# Side-chain substitutions in a nanobody against a Myxococcales cupredoxin

A methionine, large and flexible among glycines and a proline, stands out in a short helical stretch of the target, a cupredoxin domain-containing protein from a Myxococcales bacterium. The binder was a nanobody (VHH), numbered here sequentially rather than by an antibody scheme. All structures and outcomes were computed, and real binding may differ.

Target sequence: MKHAYAAALGIAAFFSLNCGSGDDGTPAANPAPAASSSSGGAAAAAATVTASGASFSPAEVRIKAGETVRWTFTGGSHNVVSGTSCAPDGKFTSGATKSSGTFDKTFDAAGTYEYYCDPHCGMGMKGKVIVE

Starting nanobody: EVQLVESGGGTVQPGGSLRLSCEVSGTGVNIIYMGWDRQAPGKQRELVATILSGGRIYYADSVKGRFAISRDKDKNTVYLEMNNLKPEDTAVYYCDVFSLSLVTGEYQDSWGQGTQVTVSS

Structure prediction before any mutation:
Amino acid sequence: MKHAYAAALGIAAFFSLNCGSGDDGTPAANPAPAASSSSGGAAAAAATVTASGASFSPAEVRIKAGETVRWTFTGGSHNVVSGTSCAPDGKFTSGATKSSGTFDKTFDAAGTYEYYCDPHCGMGMKGKVIVE
Amino acid sequence: EVQLVESGGGTVQPGGSLRLSCEVSGTGVNIIYMGWDRQAPGKQRELVATILSGGRIYYADSVKGRFAISRDKDKNTVYLEMNNLKPEDTAVYYCDVFSLSLVTGEYQDSWGQGTQVTVSS
């Protein structure tokens, strides 16, 4: 059984930046209202990051204090571990690897939060959340 | 295109050992990582071990110290040596390869049919 990904990593990332002008009904998916319902009905995440293959997309997101980032897992098995240089700093983790589903984290304090995928950090699977 | 040939599964008693192997072939690809997943009945597939092209290895917490992953670079073969096997290790084990096609530029996640490992007395 095979899964092929387009190398087009601009799946949603390339156009999401301009969605700032349409903040709610934003174009993330523009799609069926039957949204991925894995969340418990809370307000929509301020930013969404896809974990797939060997990367987080987008690799950098900016949010305000009190806002939530959602990671969506597609393609391969990944996790989200806070830390730099592939070393955990203990601030947050999604735990064991996932091949599907989501992980939500709300950031209450301003700062820069680097993170990585534990199995794949050695090939550069890293990201950051900038909270202002 | 990547092709996978798995072997080495079977039935063993608790405390026993097995060695799984996966021979990976294909031209025009860059292998990014190779590894082993498993799926027990009624559970989601979980990553067991991964070895990156640069040699870095990851193990799931549940198998650390008991399982060892290795790679024969000359043959693109990945092995999983499983020692001190427990009933909870019973699952179908899948070889998993993530690659980049140099022809199409597309990433591919490839995996085999799986091999059954059963740990029971």

The starting design met the target's helical stretch, D118 to M123, through I32 and Y33 of CDR1, L52 and Y58 of CDR2, and framework L47. CDR3 and nearby framework residues lay along the target's N-terminus. Each step modified the incumbent, the best design so far.

## 1. Position 52

L to V at position 52 was predicted to be neutral, and the incumbent stayed. Leucine had covered target G122 and M123, whereas the shorter valine reached only M123. The pose shifted, and binder D109 and W111 lost packing against target Y5 and H3, at no evident cost.

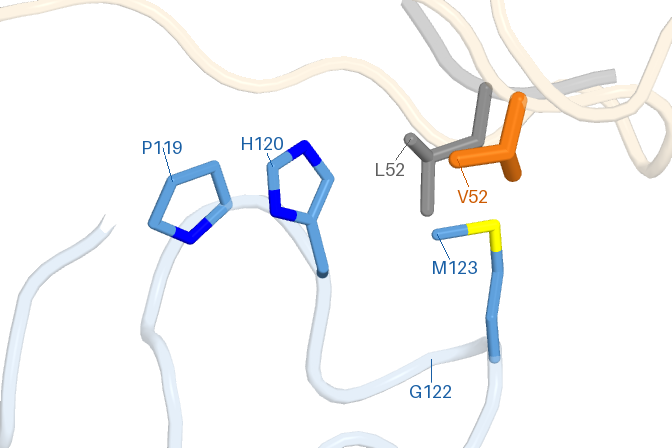
L to V at position 52 beside target G122 and M123, with the old side chain gray, the new orange and target residues blue. The close-ups each come from a single predicted structure, whose polar contacts are dashed; the text follows the consensus of the predictions, so the two can differ.

## 2. Positions 33, 58 and 105

Y to F at position 33, Y to K at 58 and G to Y at 105 made predicted affinity far lower. No reliable complex emerged. Binder Y33 had hydrogen-bonded to the target's G53 backbone, Y58 had rested against target D118 and P119, and G105 in CDR3 had no lasting contact. Lysine could in principle pair with aspartate, but lacks a flat face for proline.

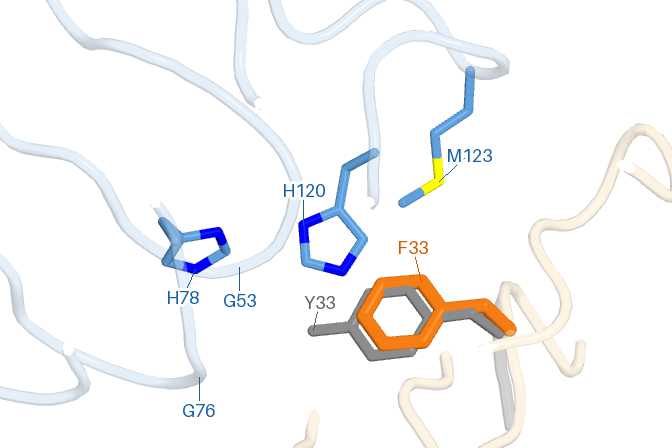
Y to F at position 33, overlaid on the earlier pose, near target G53, H120 and M123.

## 3. Positions 50, 58 and 98

With T to I at position 50, Y to P at 58 and F to K at 98, computed binding went down sharply and the pose became uncertain. T50 in CDR2 had no regular partner. The other substitutions removed aromatic rings from target P119 and, in CDR3, from target G53 and A54, where a charged lysine seemed ill suited.

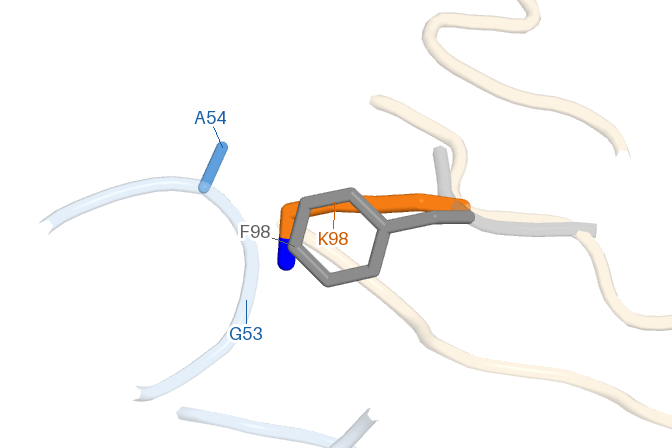
F to K at position 98, overlaid on the earlier pose, near target G53 and A54.

## 4. Positions 58, 108 and 109

Y to I at position 58, Q to P at 108 and D to E at 109 were together predicted to be strongly deleterious. The nanobody could not be placed reliably. In CDR3, Q108 had only grazed target A4, while D109 had leaned on target Y5. Proline may have constrained that loop, but the ring at 58 was also gone.

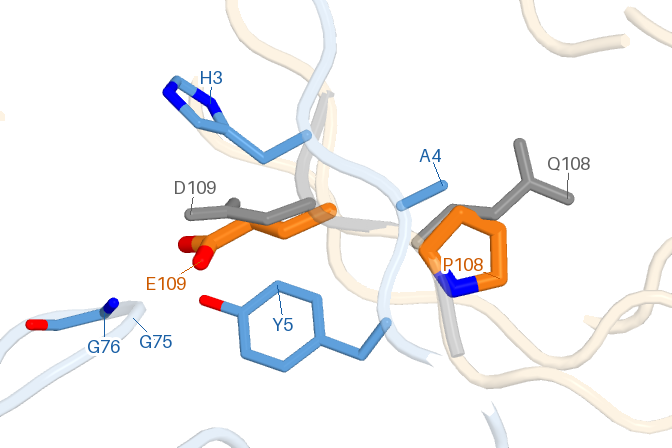
Q to P at 108 and D to E at 109, overlaid on the earlier pose, near target H3, A4 and Y5.

## 5. Positions 32, 58 and 106

The variant with I to Y at position 32, Y to I at 58 and E to K at 106 came out far behind in the prediction. It had no dependable pose. I32 had touched target M123, and E106 in CDR3 had skimmed target A6 and A7. Every large loss so far had replaced binder Y58, suggesting a shared cause.

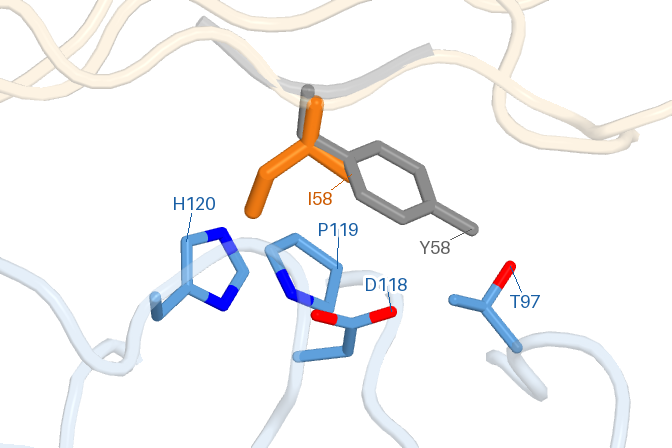
Y to I at position 58, overlaid on the earlier pose, near target D118 and P119.

## 6. Position 110

S to R at position 110 left predicted affinity about the same and was not kept. This CDR3 serine had brushed target M1 and K2. Arginine, sharing the lysine's charge, found no stable partner. The pose moved, losing packing against target H3, Y5 and S77.

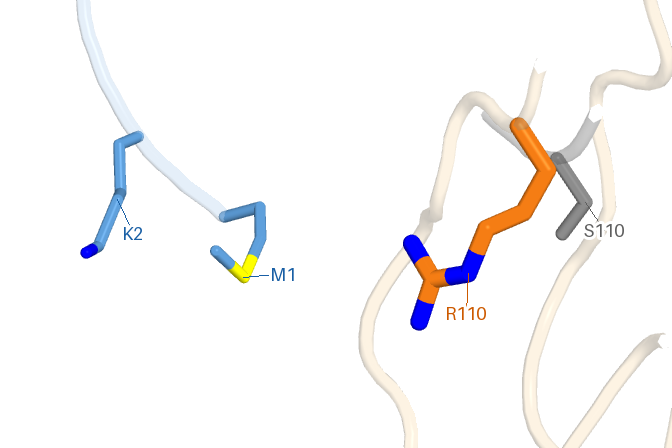
S to R at position 110 near target M1 and K2.

## 7. Positions 52, 58 and 109

After L to S at position 52, Y to M at 58 and D to L at 109, the nanobody was predicted to bind much more weakly. Its placement was unresolved. Serine offered little nonpolar surface for target M123, methionine had no ring for target P119, and leucine removed the charge beside target Y5. Any of these could have contributed.

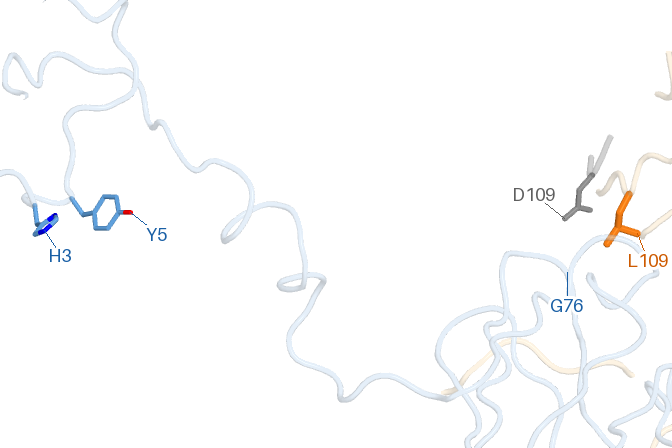
D to L at position 109 near target H3, Y5 and G76.

## 8. Positions 33, 54 and 109

Y to F at position 33, G to S at 54 and D to E at 109 raised predicted affinity, giving a new incumbent. F33 gave up the hydrogen bond to target G53 but stayed against H120 and M123. Position 54, in CDR2, made no lasting contact before or after. The longer E109 hydrogen-bonded to target Y5 and paired backbones with H3. Binder R56 also gained a salt bridge to target D118, and F98 reached Y5.

No single substitution could be credited. However, F33 and E109 were evidently tolerated, casting more suspicion on their companions in steps 2 and 4.

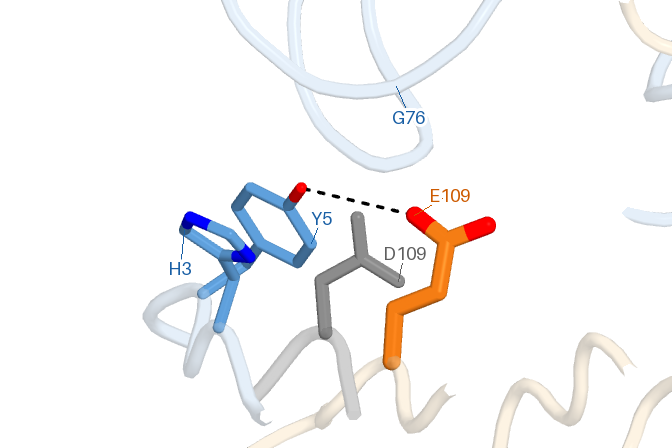
D to E at position 109 beside target H3 and Y5.

## 9. Positions 33, 99 and 108

Computed binding held level with F to Y at position 33, S to T at 99 and Q to E at 108, so the incumbent remained. The restored hydroxyl bonded to target H120, and E108 formed a salt bridge with target K2. Position 99, in CDR3, had no steady contact either way. New polar bonds may merely have repaid the cost of displacing water.

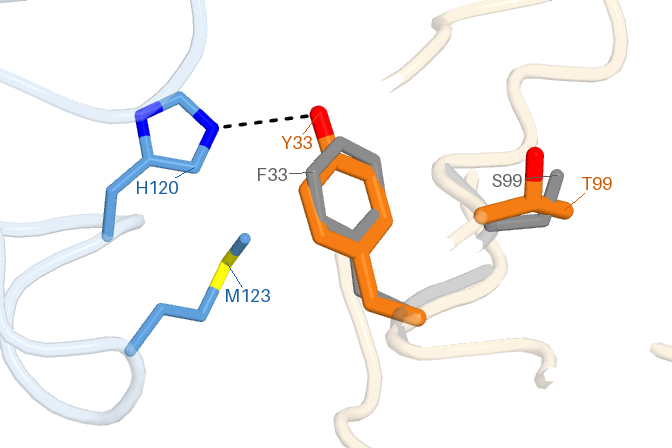
F to Y at 33 and S to T at 99, with target H120 and M123.

## 10. Positions 52 and 58

L to F at position 52 with Y to F at 58 gave far lower predicted affinity. No convincing pose remained. A bulkier residue at 52 may have crowded target G122 and M123. Alternatively, the hydroxyl of Y58 mattered beside target D118, although it had shown no hydrogen bond there.

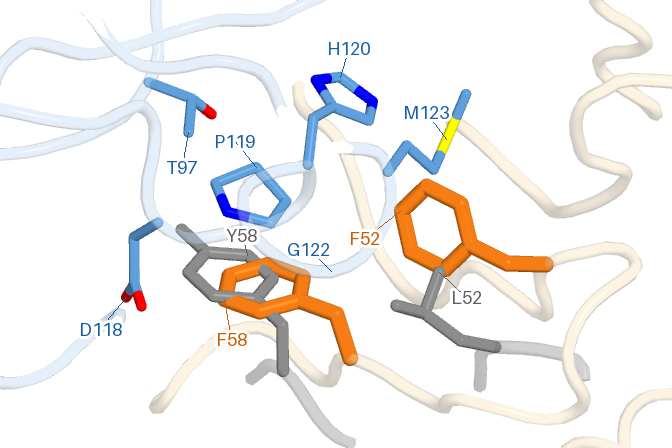
L to F at 52 and Y to F at 58 near target D118, P119, G122 and M123.

## 11. Positions 107 and 110

Y to N at position 107 and S to F at 110, both in CDR3, were jointly predicted to be neutral and were dropped. Y107 had paired backbones with target Y5 and touched A7, but neither new residue held a contact. Backbone bonds to target M1 and H3 also vanished, suggesting that this N-terminal pairing contributed little.

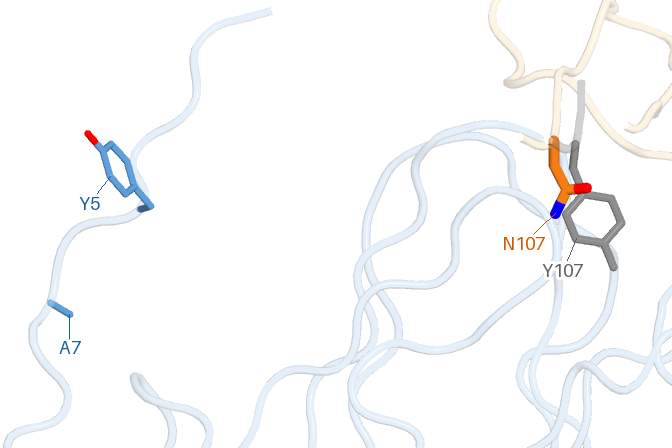
Y to N at position 107 near target Y5 and A7.

## 12. Positions 108 and 110

Q to E at position 108 and S to M at 110 came out ahead in the prediction, and both were retained. Where the old residues had only skimmed the target's N-terminus, both new ones lay against its K2, and E108 formed a salt bridge with it. This pairing suits lysine's charged tip and nonpolar stem. The same bridge had appeared in step 9 without a net gain, so it may not have sufficed alone.

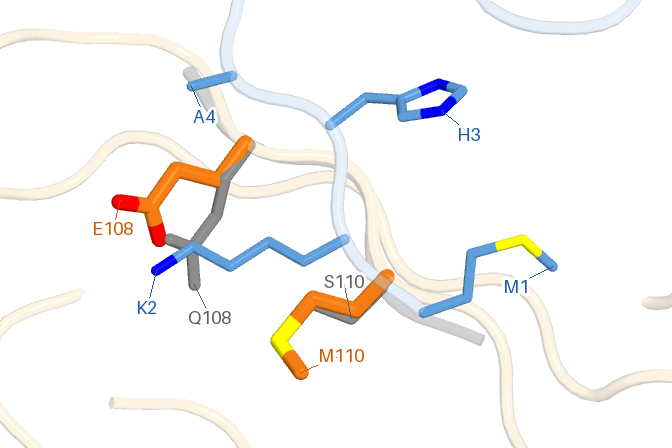
Q to E at 108 and S to M at 110 beside target M1, K2 and H3.

## 13. Positions 107 and 109

Computed binding fell steeply with Y to W at position 107 and E to S at 109. The complex could not be modelled with confidence. Both original residues had touched target Y5, with E109 hydrogen-bonding to it. Tryptophan may have been too bulky, or serine too short.

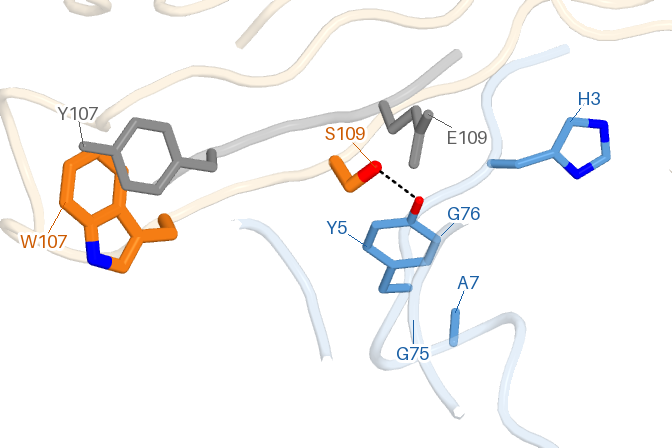
Y to W at 107 and E to S at 109 near target H3, Y5 and A7.

## 14. Position 32

I to P at position 32 was predicted to be strongly beneficial and entered the incumbent. Isoleucine had touched target M123, whereas proline made no persistent contact. Binder L52 also lost M123, and F98 lost target Y5 and A54. The gains lay in the framework: Q44 hydrogen-bonded to target S100, the R45 backbone bonded to target S77, and L47 settled against that serine. Proline restricts the backbone and may have shaped CDR1 to favor this seating, though its own contacts did not explain the gain.

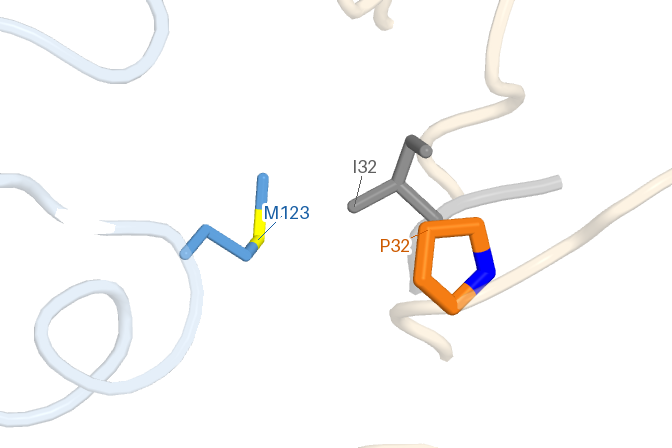
I to P at position 32 near target M123.

## 15. Positions 52, 98 and 109

L to S at position 52, F to V at 98 and E to S at 109 put the variant far behind in the prediction. It had no trustworthy pose. L52 had covered target G122, and F98 had spanned target G53, H120 and M123, while E109 by then only grazed target G75 and G76. Lost nonpolar cover over the helix was a plausible cause.

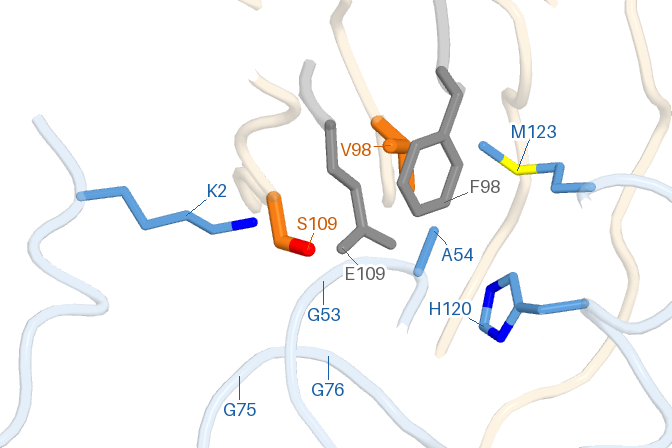
F to V at 98 and E to S at 109, with target G53, G75, G76, H120 and M123.

## What the predictions favored

The best design came from step 14 and carried P32, F33, S54, E108, E109 and M110. It had a confidently modelled interface and was predicted to bind far more tightly than the starting design.

Final nanobody: EVQLVESGGGTVQPGGSLRLSCEVSGTGVNIPFMGWDRQAPGKQRELVATILSSGRIYYADSVKGRFAISRDKDKNTVYLEMNNLKPEDTAVYYCDVFSLSLVTGEYEEMWGQGTQVTVSS

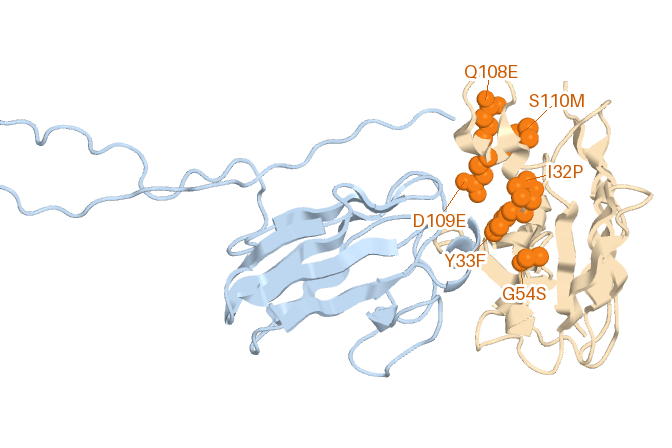
The final complex, with the target pale blue, the binder pale orange and substituted side chains as orange spheres.

The predictions favored aromatic cover over the target's helical stretch: binder F33 and F98 against H120 and M123, Y107 against M123, and Y58 against D118 and P119. Position 33 accepted tyrosine or phenylalanine, and position 52, beside target G122, tolerated leucine or valine. Binder R56 supplied a positive partner for target D118.

The framework held the neighboring loops, with polar Q44 and the R45 backbone bonding to target serines, and nonpolar L47 against target S77, T97 and P119. Proline at 32 gave the only gain traceable to one substitution. Contacts with the target's N-terminus accompanied earlier gains but were absent from the final interface.

The predictions argued against replacing Y58 or F98, placing serine or phenylalanine at 52, and placing serine or leucine at 109. Every such variant fared far worse, although each carried other substitutions too.